Client: The target is 6-phosphogluconolactonase from Coprobacter: MEIYYAKSPEDALRRMTDKLIKIMQSKPGLVPFNLALSGGSTAQRIFALWQEEYKQQIDWNRIRFYWVDERCVSPEDDESNFKHADQQLFRPIGIPRTHIYRIFGEKDPSMEANRYSELINQQLPKKNGLPYFDAIILGIGLDGHTASIFSSCNFLLNDTRSYAVAVHPESKQLRITLTGPVILNSTPLLVPVIGENKKAIFERLLEARTITESFPAACIMYRAASTSVFTDIKER

The starting nanobody, numbered sequentially along its chain, is: QLQLVESGGGLVQAGGSLRLSCTASGSTFVTGWFRQGPGKEREFVAVINNDTGSTYYVDSVKGRFTISRDNAKNTLYLQMNSLKSEDTAVYYCAARVSRTDFEIYWGKGTRVTVSS

Predicted starting complex, target first:
């Protein structure tokens, strides 16, 4: 796990974006680049930065956009990860609809988890018998979850399905989430950890170097072959 | 409207060599080779980025195949050495002309047959 300390949220996200561009350049330019996105406030900052400063630097039409997770709501709902990306990135940049593979949050959760798992199996290359993304932008929640893999559904860290239904432990909101095996098969992981409210969970992540105490994010980010963390939290 | 014309295919014995050529009718951004074996899907072989000169190969051809360009002639080459029967395929030249569009232009292909 490599950690990049930056002086501001924007500098942390610029470093992450520059790393993504280098990864894209290190792979065959005639083959699509399969990128999995997360949602949330950090994601929306990323979309704004990309539109403002990276519009000409990113090979947009090469990217095939997929999702780490989605809330089981209408794509018109404010809780939809897709809604915000569509409004803040896909439409302003002009990403072709055929390059965007949304999770259908409005459909039956179990059927959609199976559909999206089959889609990934058909669309993505394989290694170790599993599909993989070329890169994943992955968050860490204040409770230590990553994707929608909460401590209460820890079995998803090893679930053989590519996508599964998860239940938010407090709100009981249903989500469709990428599972541990495909995340671990999909290096590199790009992990923005932005803002003062993330300080406590970031310090817990650093302290979780041993496997004796592990929350979902720690389990994934230390086990992955390549994890890069980008933060505006000061190094001690 | 970009046109890509391959040449250099043929019959060769295992362990032998061939050089494929592809001439483009206009400017290209990224160029490369794909191949399709009997009953198989088209697969990536090699690519060169015109801007950086960076090359990339599928693992099965590393050390045996070399991709190169002559920019003055707008010509892409694939030097294929130590050929194996599994290299038998139709080889396709492919190109992108722009960073703002992921449209791939394809040649008609040239057949390579490797006999034992």
């Amino acid at each position: 796990m490599e950690i990049y300390y930056a002086k501001s949220p924007e500098d942390a996200l610029r470093r992450m974006t520059d790393k993504l561009i280098k990864i894209m350049q290190s792979k065959p330019g005639l083959v699509p680049f399969n990128l999995a996105l997360s949602g949330g406030s950090t994601a929306q900052r990323i979309f704004a930065l990309w539109q403002e400063e990276y519009k000409q630097q990113i090979d947009w039409n090469r990217i095939r956009f997929y999702w780490v997770d989605e809330r089981c709501v209408s794509p018109e709902d404010d809780e939809s990860n897709f809604k915000h990306a569509d409004q803040q990135l896909f439409r302003p940049i002009g990403i072709p609809r055929t390059h965007i593979y949304r999770i259908f949050g409005e459909k039956d959760p179990s059927m959609e988890a199976n559909r999206y798992s089959e889609l990934i199996n058909q669309q993505l290359p394989k290694k170790n018998g599993l599909p993989y993304f070329d890169a994943i932008i992955l968050g860490i929640g204040l409770d230590g979850h990553t994707a929608s893999i909460f401590s209460s559904c820890n079995f998803l860290l090893n679930d053989t399905r590519s996508y599964a239904v998860a239940v938010h432990p407090e709100s009981k909101q249903l989500r469709i989430t990428l599972t541990g095996p495909v995340i671990l098969n999909s290096t590199p992981l790009l992990v923005p950890v932005i803002g003062e409210n993330k300080k406590a969970i970031f310090e817990r992540l650093l302290e979780a170097r041993t496997i004796t105490e592990s929350f979902p994010a720690a389990c994934i980010m230390y086990r992955a072959a390549s994890t890069s963390v980008f933060t505006d939290i000061k190094e001690r | 409207q970009l046109q890509l014309v391959e040449s250099g295919g043929g019959l060769v014995q295992a362990g032998g060599s061939l050089r494929l050529s592809c001439t483009a009718s206009g400017s290209t951004f990224v160029t490369g080779w794909f191949r399709q074996g009997p009953g198989k899907e088209r697969e990536f072989v090699a690519v060169i980025n015109n801007d950086t000169g960076s090359t990339y190969y599928v693992d099965s051809v590393k050390g045996r195949f070399t991709i190169s360009r002559d920019n003055a002639k707008n010509t892409l080459y694939l030097q294929m050495n130590s050929l194996k029967s599994e290299d038998t395929a139709v080889y396709y030249c492919a190109a992108r002309v722009s960073r703002t569009d992921f449209e791939i232009y394809w040649g008609k292909g040239t057949r390579v047959t490797v006999s034992s």

Consultant: Every structure and outcome discussed here is a computer prediction, not a measurement.

Client: The first variant carries Ala94→Ile. What does that do?

Consultant: The binder's Ala94 only grazes the target's Leu30. With isoleucine there, the variant ranks far worse than the starting design, which remains the parent. It cannot be placed reliably on the target, so there are no new contacts to read. A bulky, branched side chain may simply not fit where a methyl group sits.

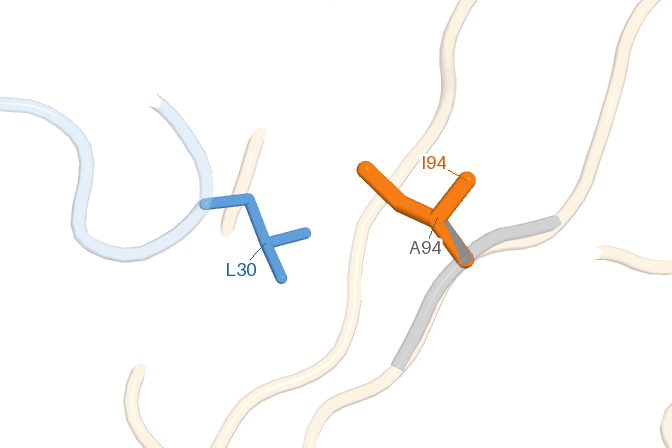
Ala94→Ile overlaid on the parent's pose beside target Leu30, with the old side chain in gray, the new one in orange and the target in blue. Here and below, any dashes link polar atoms that lie close in one sampled model; some don't hold up in repeat predictions, and the text doesn't count them.

Client: What about Phe102→Asn?

Consultant: In the parent, Phe102 lies against the target's Leu30, Val31, Pro32, Asn61 and Arg62. The variant underperforms badly in silico and is dropped. No dependable binding mode emerges for it. The likely reason is that a small polar amide cannot replace the broad packing surface of an aromatic ring.

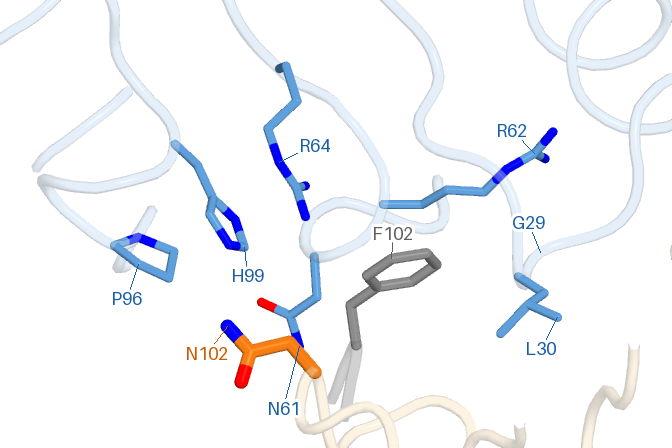
Phe102→Asn, with target residues including Leu30, Asn61 and Arg62.

Client: How does Phe29→Tyr fare?

Consultant: The binder's Phe29 has no consistent contact with the target. Tyrosine ranks far better, and this variant becomes the parent.

Tyr29 itself only brushes the target's Gly29, but the nanobody settles into a different pose. Its Phe44 trades target Pro28 for Pro32, its Tyr56 picks up target Val31, and its Ala94 now rests on target Leu30. Binder Thr100 loses a backbone hydrogen bond to target Asn61, and binder Phe102 leaves target Leu30. The gain plausibly comes from this reseating, although the contacts do not show how an added hydroxyl brings it about.

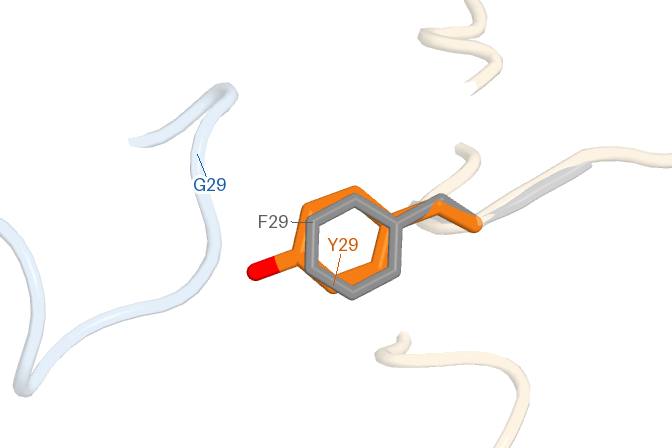
Phe29→Tyr near target Gly29, with the old binder overlaid on the new pose.

Client: And Phe102→Ser on this new parent?

Consultant: In the shifted pose, the ring of Phe102 covers the target's Gln57, Ile58 and Asp59. Serine ranks far worse, so phenylalanine stays. The variant's position on the target is too uncertain to interpret. Serine is probably too small to span that stretch of loop, and it offers little nonpolar surface to bury.

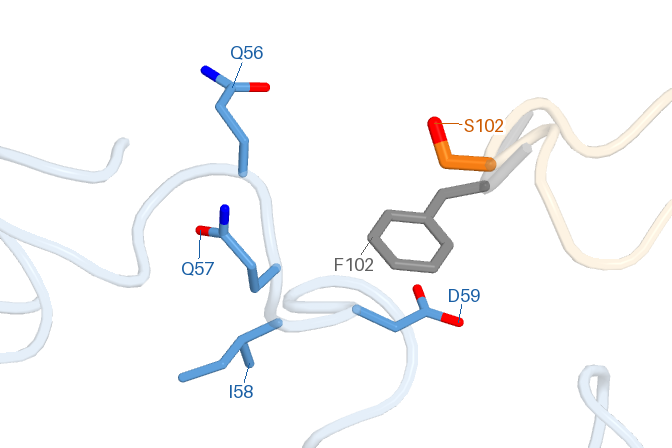
Phe102→Ser overlaid on the parent's pose, with target Gln56, Gln57, Ile58 and Asp59.

Client: What happens with Thr31→Ser?

Consultant: The binder's Thr31 makes only glancing contact with target Leu30. The ranking is essentially unchanged, and the parent is kept. Serine skims Leu30 in the same way, while the packing between binder Ala94 and that leucine drops out. Neither that contact nor threonine's methyl group seems to contribute much here.

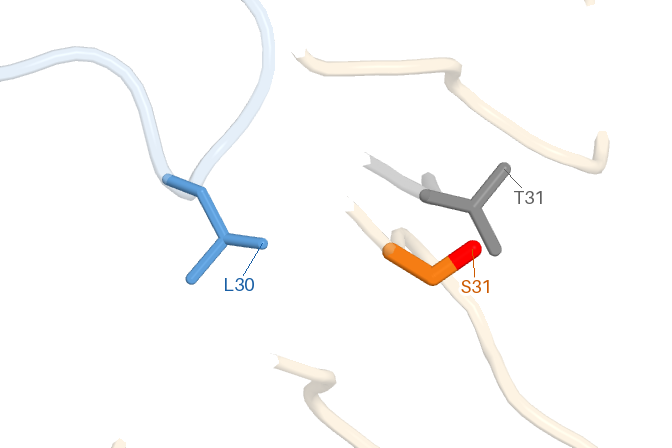
Thr31→Ser beside target Leu30.

Client: How does Phe102→Glu do?

Consultant: The parent's Phe102 spans target Gln57, Ile58 and Asp59. With glutamate in its place, the variant ranks far worse, and the parent is unchanged. No trustworthy pose is predicted, so any explanation is tentative. Losing the ring probably costs the packing along that loop, and a negative charge near target Asp59 may add repulsion.

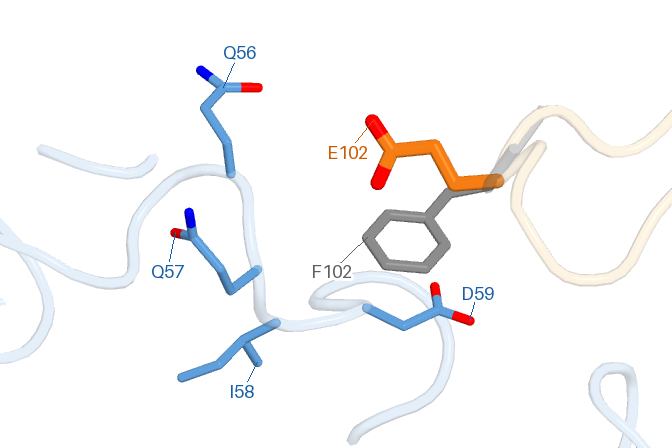
Phe102→Glu overlaid on the parent's pose, with target Gln56, Gln57, Ile58 and Asp59.

Client: What does Ile104→Leu give?

Consultant: The binder's Ile104 sits against target Leu30. Leucine underperforms the parent in silico and is not carried forward. It reaches the target's Leu30 and Asn61 only lightly, and binder Ala94 again loses its packing on Leu30. The two isomers are similarly hydrophobic, so shape is the likely cause: moving the branch one carbon farther from the backbone appears to loosen the fit.

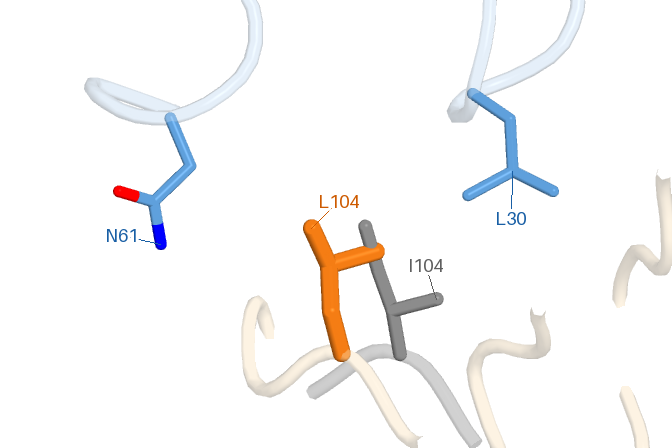
Ile104→Leu, with target Leu30 and Asn61.

Client: How about Asn49→Thr?

Consultant: The binder's Asn49 makes no lasting contact with the target. This variant ranks better and takes over as the parent. Thr49 packs against target Pro28, which suggests a simple explanation. A proline ring presents a nonpolar surface, and threonine has a methyl group to lay against it, whereas asparagine ends in a polar amide.

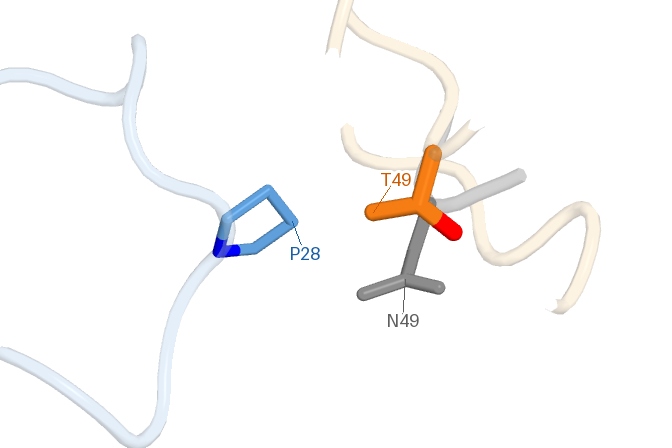
Asn49→Thr beside target Pro28.

Client: What is predicted for Phe102→Thr?

Consultant: The parent's Phe102 still lies along target Gln57, Ile58 and Asp59. Threonine ranks far worse and is set aside. Of that packing, Thr102 keeps only the contact with target Asp59. Its backbone forms a hydrogen bond to target Asn61, and binder Glu41 gains one to target Tyr101. These polar contacts apparently cannot make up for the surface the ring covers.

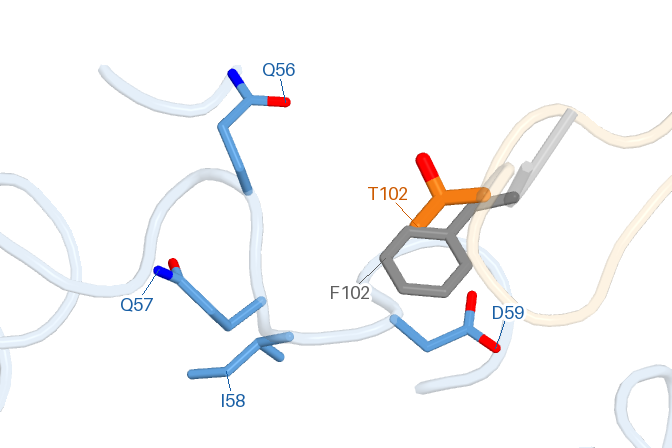
Phe102→Thr, with target Gln56, Gln57, Ile58 and Asp59.

Client: And Ile104→Val?

Consultant: Ile104 rests on target Leu30, as before. Valine outperforms it in silico, so the parent now carries Tyr29, Thr49 and Val104. The shorter side chain keeps the packing on Leu30. Valine branches at the beta carbon, as isoleucine does and leucine does not, so it may preserve the useful shape with less crowding. The contacts alone do not explain the gain.

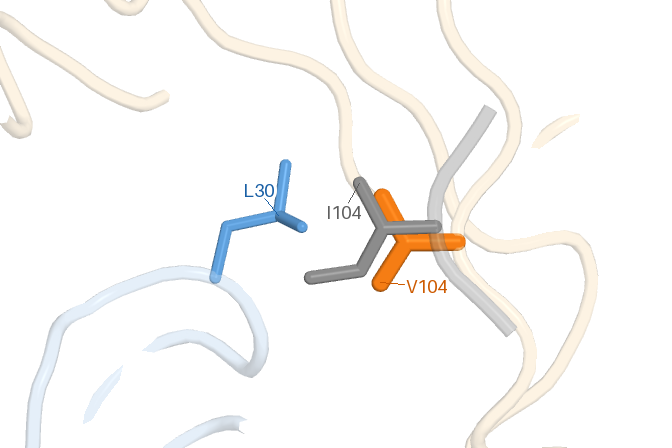
Ile104→Val beside target Leu30.

Client: Where does Val47→Trp land?

Consultant: The binder's Val47 nestles against the target's Pro28, Leu30 and Val31. Tryptophan underperforms by a wide margin in silico, and valine is retained.

The pose moves, with Trp47 now meeting target Gln25, Lys27, Pro28 and Gly29. Binder Phe44 gives up target Val31 and Pro32 for Pro28, and binder Glu41 loses target Thr98. New contacts form from binder Phe34 to target Val31 and from binder Tyr56 to target Gln25. The indole is probably too large for valine's place and pushes the nanobody into a less favorable register along the loop.

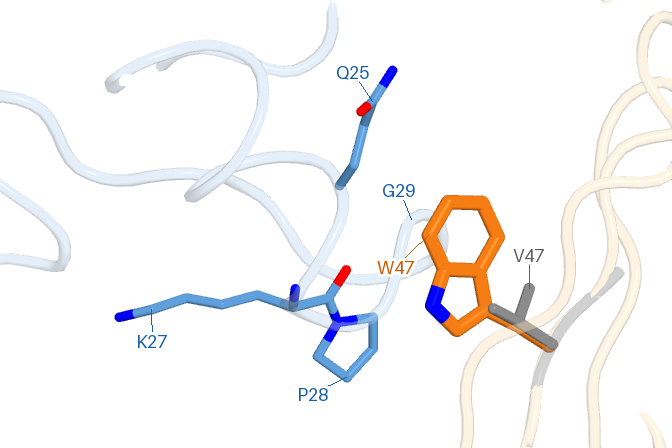
Val47→Trp with target Gln25, Lys27, Pro28 and Gly29, the old binder overlaid on the new pose.

Client: What about Thr49→Asn?

Consultant: Thr49 touches target Pro28, and this substitution restores the starting residue. It ranks worse, so threonine stays. Asn49 again finds no stable partner on the target. Seeing the same preference with either isoleucine or valine at binder position 104 supports the idea that the proline contact is useful.

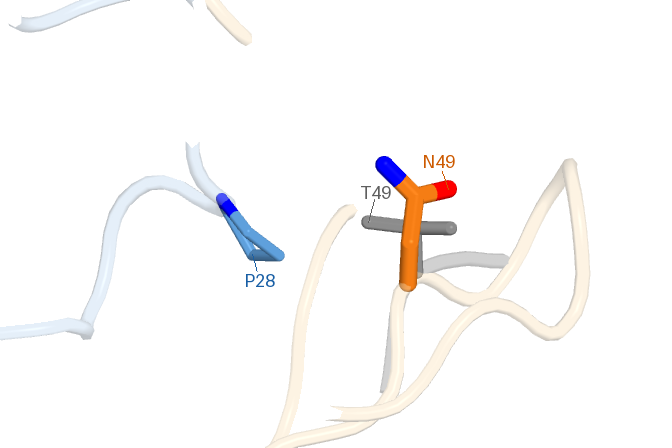
Thr49→Asn beside target Pro28.

Client: How does Tyr56→Trp compare?

Consultant: The binder's Tyr56 leans on target Lys27 and Val31. The variant ranks about level with the parent and is not adopted. Trp56 keeps the Val31 contact but not the one with Lys27. Either aromatic ring seems adequate, with no evident benefit from the larger one.

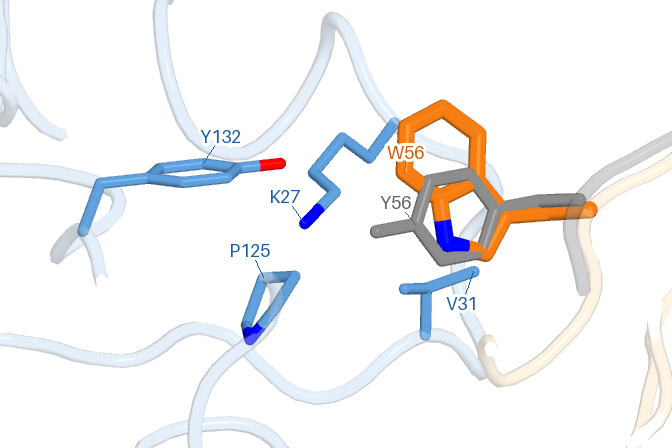
Tyr56→Trp, with target Lys27, Val31, Pro125 and Tyr132.

Client: And Thr28→Ala?

Consultant: The binder's Thr28 does not engage the target in any sustained way. Alanine makes no real difference to the ranking, and the parent stands. Ala28 stays out of contact too. Elsewhere, binder Tyr29 gains a hydrogen bond to the backbone of target Gly29, and binder Arg96 packs against that glycine, so added contacts need not mean a better rank.

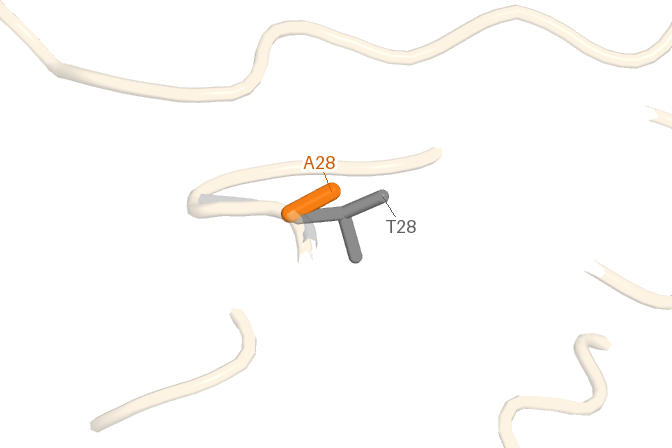
Thr28→Ala, with no target residue near enough to be drawn.

Client: Which design is best overall?

Consultant: The one combining Phe29→Tyr, Asn49→Thr and Ile104→Val, which ranks far better than the start and has a confidently predicted interface. Its sequence is: QLQLVESGGGLVQAGGSLRLSCTASGSTYVTGWFRQGPGKEREFVAVITNDTGSTYYVDSVKGRFTISRDNAKNTLYLQMNSLKSEDTAVYYCAARVSRTDFEVYWGKGTRVTVSS

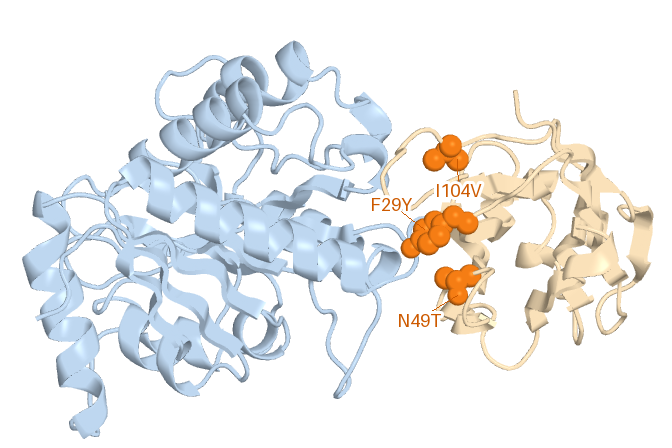
The whole final complex, with the target in pale blue, the binder in pale orange and the side chains that differ from the start as orange spheres.

Client: So what does this target want from a binder?

Consultant: The predictions favor a close nonpolar fit around the target loop from Lys27 to Pro32. Its Leu30 is the center, surrounded by the binder's Val30, Phe34, Val47, Ala94, Arg96 and Val104. The binder's aromatic Phe44 and Tyr56 cover target Val31, and its Thr49 meets target Pro28. Binder Arg96 adds a hydrogen bond to the backbone of target Gly29 and a salt bridge with target Asp59. At the edges, binder Glu41 touches target Thr98, and the binder's own Asp59 meets target Pro125 and the backbone of Lys126, though no variant tests these charged residues.

On the binder, the predictions prefer tyrosine at 29, phenylalanine at 102, alanine at 94, and compact beta-branched side chains at 47, 49 and 104. Positions 28, 31 and 56 tolerate the substitutions tried. The predictions disfavor added bulk at 47 or 94, leucine at 104, asparagine at 49, and polar or charged replacements for the ring at 102.